The target is the STAS/SEC14 domain-containing protein from a Verrucomicrobiota bacterium; the sequence may cover only one of its domains.

Target sequence: MEILPDIQFHEDLHLIVWKPRGILDEAAVNKILADLVRREATAAKPFNRFCDLSAVESFHLTFKYVFHLALHRRLSYAGREPVKSAFYVTHPEAAHIVKIHALLTDFSPLDVKMFEERKAAAKWLGVPVESLTMP

Starting design, an antibody Fv with heavy (HC) and light (LC) chains, each numbered sequentially: VH: QVQLVQSGAEVKKPGASVKVSCKASGYTSTAYLLHWVRQAPGQGLEWMGETFEFLDEATYNEKFKGKATMTRDTSTSTAYMELSSLRSEDTAVYYCTIYTLSPFYQRYWGQGTLVTVSS VL: DIVMTQTPLSLSVTPGQPASISCRSSQSPNNKDIPYFYEWYLQKPGQSPKLLIYKLSNNNSGVPDRFSGSGSGTGFTLKISRVEAEDVGVYYCFQLAVTQDTFGGGTKLEIK

Computed backbone of the complex, before any changes:
Amino acid sequence: MEILPDIQFHEDLHLIVWKPRGILDEAAVNKILADLVRREATAAKPFNRFCDLSAVESFHLTFKYVFHLALHRRLSYAGREPVKSAFYVTHPEAAHIVKIHALLTDFSPLDVKMFEERKAAAKWLGVPVESLTMP
Amino acid sequence: QVQLVQSGAEVKKPGASVKVSCKASGYTSTAYLLHWVRQAPGQGLEWMGETFEFLDEATYNEKFKGKATMTRDTSTSTAYMELSSLRSEDTAVYYCTIYTLSPFYQRYWGQGTLVTVSS
Amino acid sequence: DIVMTQTPLSLSVTPGQPASISCRSSQSPNNKDIPYFYEWYLQKPGQSPKLLIYKLSNNNSGVPDRFSGSGSGTGFTLKISRVEAEDVGVYYCFQLAVTQDTFGGGTKLEIK
Repeated sequence: MEILPDIQFHEDLHLIVWKPRGILDEAAVNKILADLVRREATAAKPFNRFCDLSAVESFHLTFKYVFHLALHRRLSYAGREPVKSAFYVTHPEAAHIVKIHALLTDFSPLDVKMFEERKAAAKWLGVPVESLTMP
Repeated sequence: QVQLVQSGAEVKKPGASVKVSCKASGYTSTAYLLHWVRQAPGQGLEWMGETFEFLDEATYNEKFKGKATMTRDTSTSTAYMELSSLRSEDTAVYYCTIYTLSPFYQRYWGQGTLVTVSS
Repeated sequence: DIVMTQTPLSLSVTPGQPASISCRSSQSPNNKDIPYFYEWYLQKPGQSPKLLIYKLSNNNSGVPDRFSGSGSGTGFTLKISRVEAEDVGVYYCFQLAVTQDTFGGGTKLEIK
């Protein structure tokens, strides 16, 4: 099975690791969402997420897209068990977008947190830190 | 107890400008999408454009580009819409309205501001 | 430019009878993985509009279950299973899209 270079699934940990590179646009976000939907359709429980934004060079996302995405995700997870989404952030631009996303998903099953260190994200997710590293 | 309170009714002559305000209160989350909507007498609702609290940019309906200027003052939770070069066709009720996602999806409307343009 | 075509322009309904209002968008959704967002609003005489249905078929808080929304593609419908006197007003469909938002032209509901 061929593994996409920016996505890795750890079924034993119920974890998805995502590390987009270059331009983060609507197409890249839509792709990871489609992969999640596909995987969760047959999984016993939803995956927690680790999103490494450190390799993103620029963000091509409008606020209107971010708002629609948050609305869609809130409605898709309504009444479901909580899901942790850890975002690893090293740049101020990424921090701004993640803060907006966290505010829009507040009080939903989607528990979004921002981390400046992989070790802290691993502790919060309850996984080994080496599981958060992409090749 | 989210409330949107708009500035009072205005009577203007053709060629003047008007600035309508909309103050949001009672919402503790800071992320919401704000729209401006107009309704001419006896007519339907018309989306004019939108602003977002964390950006000083607006997205406009093409019909209102150059006519409307939408701004926000995040420190006072107040949105503004300015209409320039008023004509009698600009007579309408102007609503501000917001979408909130947290804790629940909801839409709240201001009471509307009547702008009357007559000579 | 998105056009929302709403039919009929007006309805006169005997109390207790069903009503149906249709809306069609001129533009398909531009992202199948994030559903496009259709809403229905009621504006009662002398009031600001109020949200009835969000995301095609979800009733807003406090909206009776006699109201229902459905649709697919560019066409969607609001149904009232039993019209009551308090339902009088103008109904608007609305598309919340990634690029531009649009209201339909409205449908006036009256009791006869």

Every structure and every verdict below is a prediction model's opinion of the interface, not a laboratory measurement.

## LC L96R

The first design replaced L96 in CDR-L3 with R, and this was computed to be strongly unfavorable. The baseline stayed as it was. L96 had packed against target H68, but with R96 the model could not place the binder with confidence, so no new contacts can be read. A likely reason is charge: R96 brought a positive group close to target K64, which is also positive.

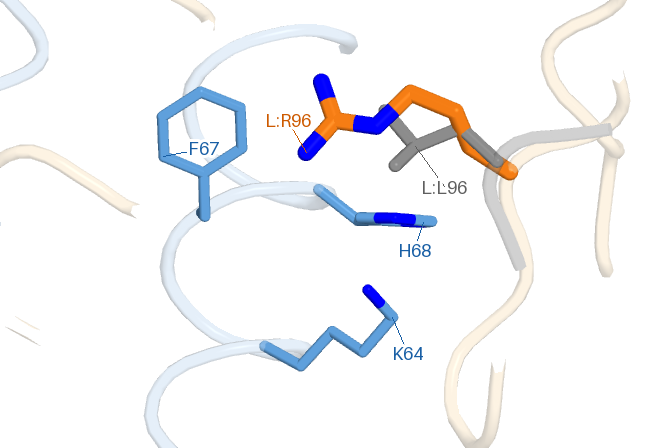
The LC L96R replacement laid onto the earlier pose, with the old side chain in gray, the new one in orange and target residues K64, F67 and H68 in blue. These views use one predicted model apiece and draw its polar contacts as dashes; the text follows the consensus of the predictions, so the two can differ.

## HC P103D / LC D101E

This design paired P103D in CDR-H3 with D101E in CDR-L3. The pair was computed to be strongly unfavorable and was dropped. In the baseline, HC P103 packed on target F107 and made a backbone H-bond to R74, while LC D101 formed a salt bridge with K64. Neither contact could be traced afterwards, because the predicted placement was lost. E101 kept the negative charge, whereas D103 set a charged group against the aromatic F107, which may have hurt. The two effects were not separated.

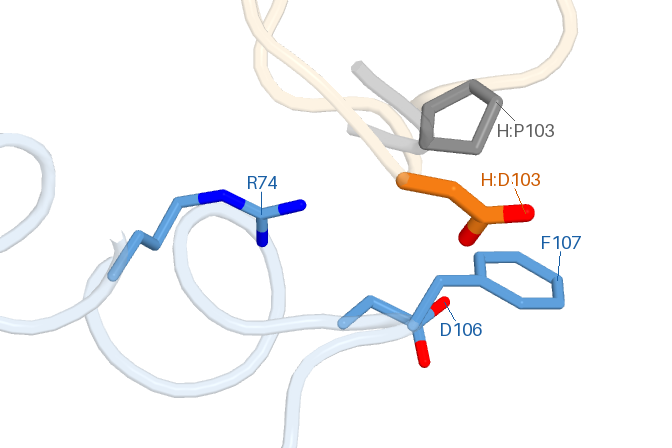
The HC P103D replacement laid onto the earlier pose, with target residues R74, D106 and F107.

## HC L101F

Here L101, in CDR-H3, became F. The change was computed to be strongly unfavorable, and the baseline was kept. L101 was the most connected residue of the loop: it packed on target F67, A70, L71, R74 and L104, and its backbone H-bonded to R74. With F101 the model no longer settled on a reliable pose. F is nonpolar too, so its greater bulk in a crowded site is the likelier problem.

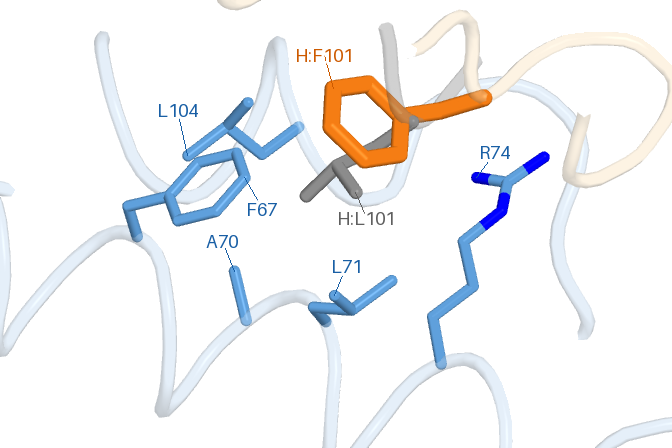
The HC L101F replacement, with target residues F67, A70, L71, R74 and L104.

## HC D56W

In CDR-H2, D56 was replaced by W. This was computed to be favorable, and W56 joined the baseline. D56 had made no steady contact with the target. W56 packed on F63, H96 and I100, and its side chain H-bonded to the backbone of L61. Nearby, HC E53 gained an H-bond to H96 and L55 packed on H96, while F54 gave up its packing on I100 and L103. A large aromatic side chain probably suited this largely nonpolar patch better than a small charged one.

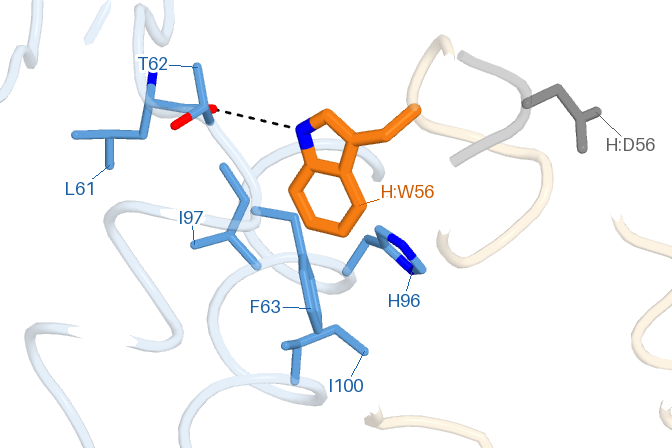
The HC D56W replacement, with the old binder laid onto the new pose and target residues L61, T62, F63, H96, I97 and I100.

## LC F37I

The next design replaced F37 in CDR-L1 with I. It was computed to be neither favorable nor unfavorable, so F37 remained. Both side chains packed on target H68 and L71. Elsewhere in the light chain, the L96 backbone gained an H-bond to H68 and V98 packed on the same residue. The contact at position 37 seemed to need a nonpolar side chain, but not necessarily an aromatic one.

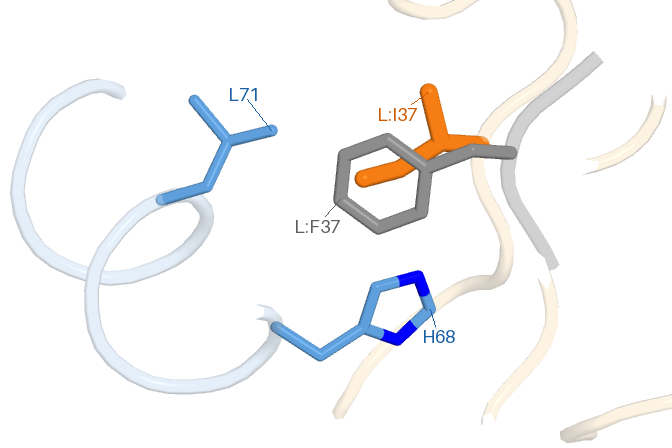
The LC F37I replacement, with target residues H68 and L71.

## HC Y99F / LC L96Y

Two replacements came together here, Y99F in CDR-H3 and L96Y in CDR-L3, and they were computed to be strongly unfavorable. The baseline did not change. HC Y99 had packed on target F67 and LC L96 on H68; with both altered, no dependable pose emerged. Y96 is larger than L96 and may have been hard to fit, but the pair does not show which replacement did the damage.

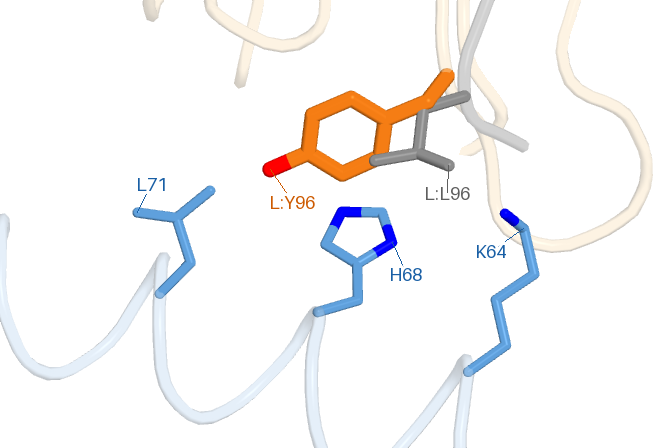
The LC L96Y replacement, with target residues K64, H68 and L71.

## HC F54D / LC L96M

This design combined F54D in CDR-H2 with L96M in CDR-L3. Together they were computed to be favorable, and both were carried forward. F54 had lost its steady contacts once W56 was in place, and D54 made none either. M96 packed on target H68, just as L96 had. The listed contacts therefore do not explain the gain, and it cannot be assigned to either replacement.

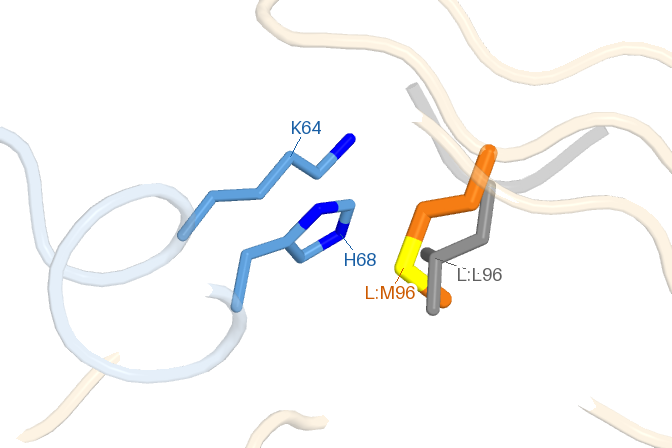
The LC L96M replacement, with target residues K64 and H68.

## HC Y99D / HC L101G

Both replacements fell in CDR-H3: Y99D and L101G. They were computed to be strongly unfavorable, and neither was kept. D99 was still modelled against target F67. G101 kept the backbone H-bond to R74 but lost all of L101's packing on F67, A70, L71, R74 and L104. With no side chain, G could not fill that nonpolar site, which probably contributed, although Y99D may have too.

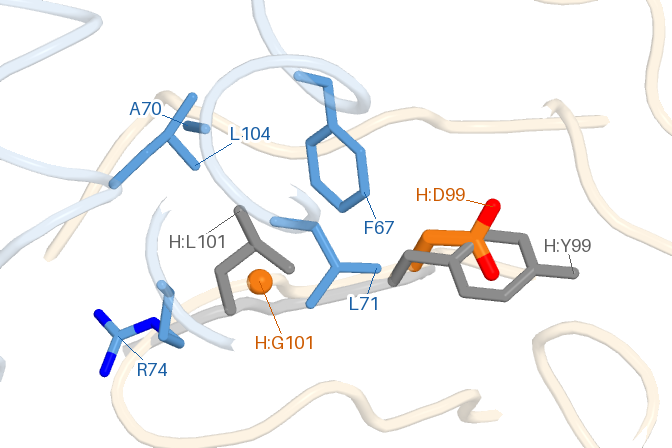
The HC L101G and Y99D replacements, with target residues F67, A70, L71, R74 and L104.

## HC E50D / LC M96L

E50D in CDR-H2 was tried with M96L in CDR-L3. The result was computed to be on a par with the baseline, which stood. D50 preserved the salt bridge to target K64, as expected from its matching charge. L96 made only a light contact with H68, where M96 had packed firmly. LC F37 and V98 gained packing, while HC W56 lost its H-bond to the L61 backbone and LC A97 lost its backbone H-bond to K64.

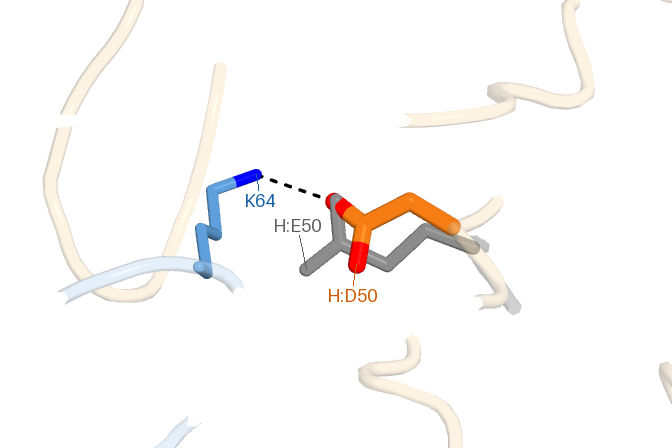
The HC E50D replacement, with target residue K64.

## HC P103L / LC A97Q

P103L in CDR-H3 was joined by A97Q in CDR-L3, a pair computed to be strongly unfavorable. The baseline was retained. P103 had packed on target F107 and H-bonded through its backbone to R74; A97 had made a backbone H-bond to K64. The model found no trustworthy placement for the new pair. L is nonpolar, like P, so polarity at 103 does not account for this result. Extra bulk at one or both positions might.

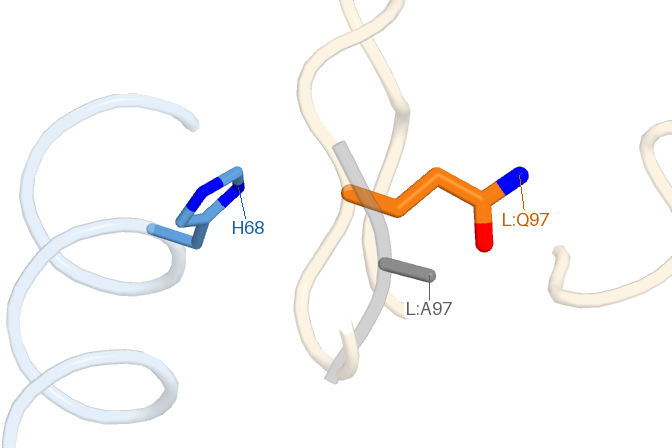
The LC A97Q replacement, with target residue H68.

## HC Y32F

Y32, in CDR-H1, was replaced by F. The design was computed to be about as favorable as the baseline, and Y32 stayed. Y32 only grazed target F63; F32 grazed F63 and F67. The hydroxyl removed by this replacement had no listed contact with the target, which may be why its loss mattered little.

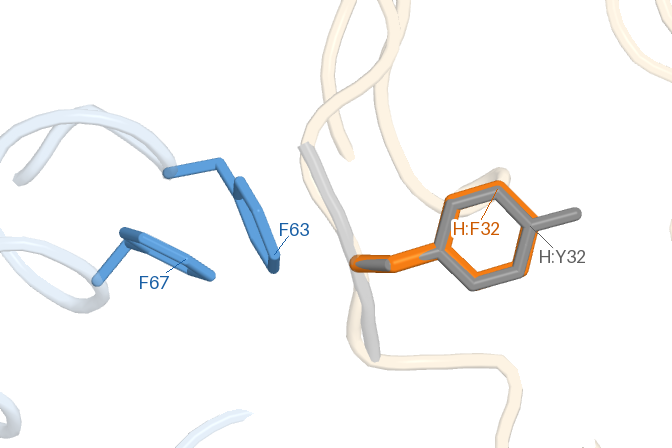
The HC Y32F replacement, with target residues F63 and F67.

## HC S29F / HC Y99F

This design carried S29F in CDR-H1 and Y99F in CDR-H3. It was computed to be unfavorable, though not drastically so, and was set aside. F99 still packed on target F67, while F29 lost the slight contact S29 had made with L103. Other heavy-chain contacts disappeared: A31 with L104, the E53 H-bond to H96 and the W56 H-bond to the L61 backbone. New light-chain contacts with H68, H72 and L75 did not make up for them. The fault cannot be pinned on either replacement.

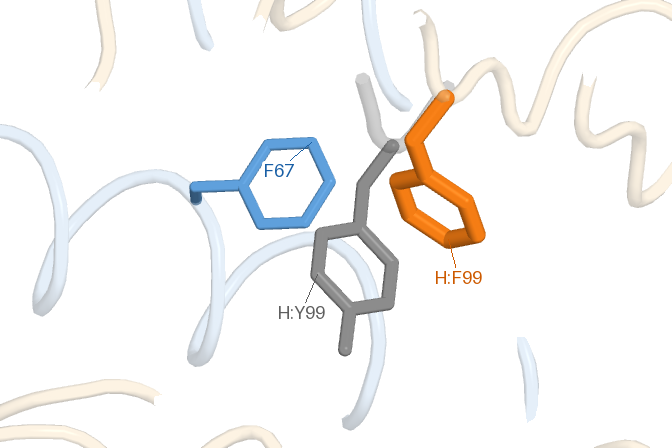
The HC Y99F replacement, with target residue F67.

## LC I34W / LC D101Y

I34W in CDR-L1 and D101Y in CDR-L3 were tested together and computed to be strongly unfavorable. The baseline held. W34 kept packing on target Y65, H68 and L69 but lost L33 and H72. Y101 no longer formed the salt bridge with K64 and hardly met that residue at all. LC T99 gained an H-bond to K64, while A97 lost its own. Loss of the negative charge opposite K64 probably hurt, though W34 may share the blame.

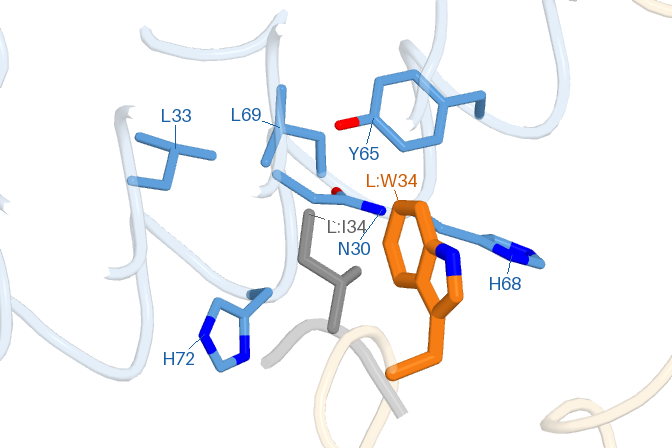
The LC I34W replacement, with target residues N30, L33, Y65, H68, L69 and H72.

## HC F52L

F52, in CDR-H2, was replaced by L, and this was computed to be unfavorable. F52 therefore remained in the baseline. Both side chains packed on target F63, so the list of contacts alone does not separate them. L is smaller and not aromatic, and probably covered F63 less well.

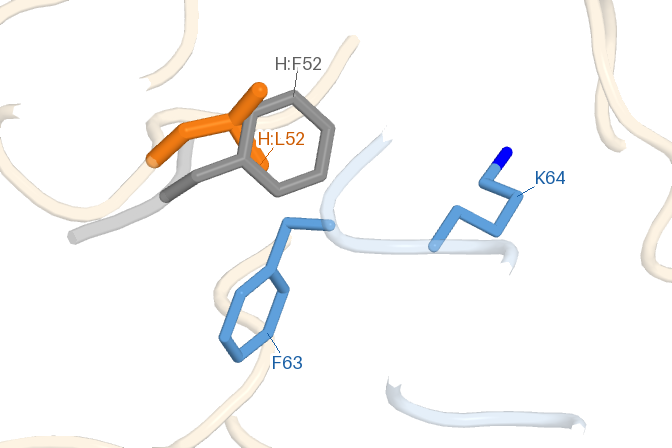
The HC F52L replacement, with target residues F63 and K64.

## HC F104Y / LC V98S

F104Y in CDR-H3 came with V98S in CDR-L3. The pair was computed to be favorable, and both replacements entered the baseline. Y104 touched target R74 as lightly as F104 had. V98 had only brushed E26 and K64, whereas S98 made a backbone H-bond to K64, replacing the one lost from A97. M96 exchanged its packing on H68 for a backbone H-bond to it, and LC Y54 and K55 gained packing on L71 and H72. Which replacement mattered more is unresolved.

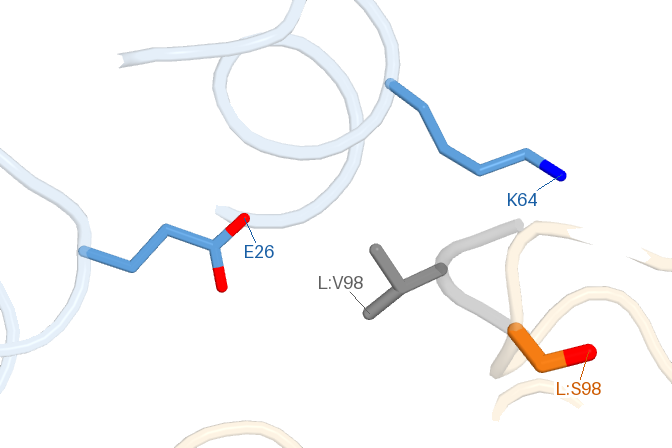
The LC V98S replacement, with target residues E26 and K64.

## LC M96L

Finally, M96 in CDR-L3 was returned to L, alone. This was computed to be no better or worse than the baseline, so M96 stayed. The backbone H-bond to target H68 survived, and L96 added another to K64. Since these bonds come from the backbone, the two similar nonpolar side chains were probably interchangeable here.

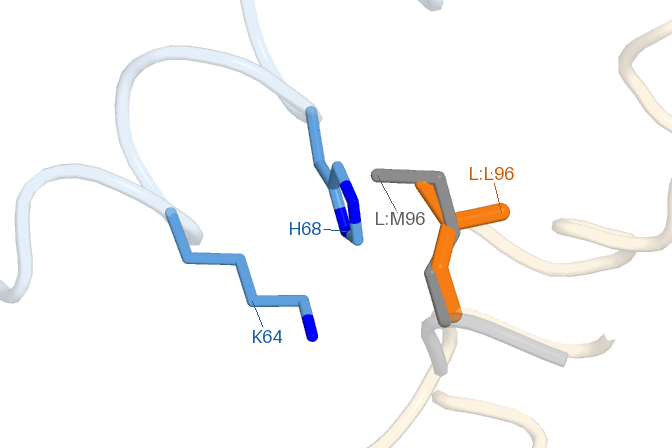
The LC M96L replacement, with target residues K64 and H68.

## The final design

The best design overall was the one that added HC F104Y and LC V98S to HC D56W, HC F54D and LC L96M. It was computed to be far more favorable than the start, with moderate confidence in its predicted interface.

Final design: VH: QVQLVQSGAEVKKPGASVKVSCKASGYTSTAYLLHWVRQAPGQGLEWMGETFEDLWEATYNEKFKGKATMTRDTSTSTAYMELSSLRSEDTAVYYCTIYTLSPYYQRYWGQGTLVTVSS VL: DIVMTQTPLSLSVTPGQPASISCRSSQSPNNKDIPYFYEWYLQKPGQSPKLLIYKLSNNNSGVPDRFSGSGSGTGFTLKISRVEAEDVGVYYCFQMASTQDTFGGGTKLEIK

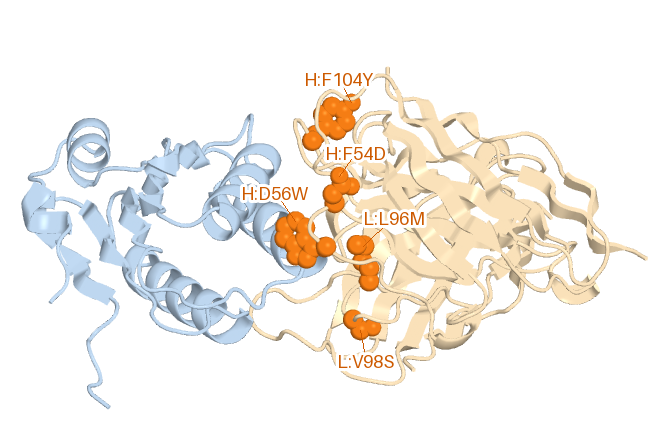
The whole final complex, with the target in pale blue, the binder in pale orange and the side chains that differ from the start as orange spheres.

## What this target wants from a binder

The predictions favor a largely nonpolar heavy-chain surface against the target's helices. Position 56 wants a large aromatic: W was favored over D. Position 52 wants F rather than L, to cover F63. Position 101 wants L: F was strongly unfavorable alone, and G was too, alongside Y99D. Keeping P103 and Y99 is the cautious choice, although their replacements were only tested in pairs.

K64 calls for negative charge. E50 or D50 can supply it from the heavy chain and D101 from the light chain, where both designs that altered D101 did badly, each with a second replacement. Near H68, LC 96 accepts L or M, and LC 37 accepts F or I.

The clearest things to avoid are a positive charge at LC 96 and extra bulk at HC 101. S98 and Y104 arrived together, as did D54 and M96, so their separate value remains open.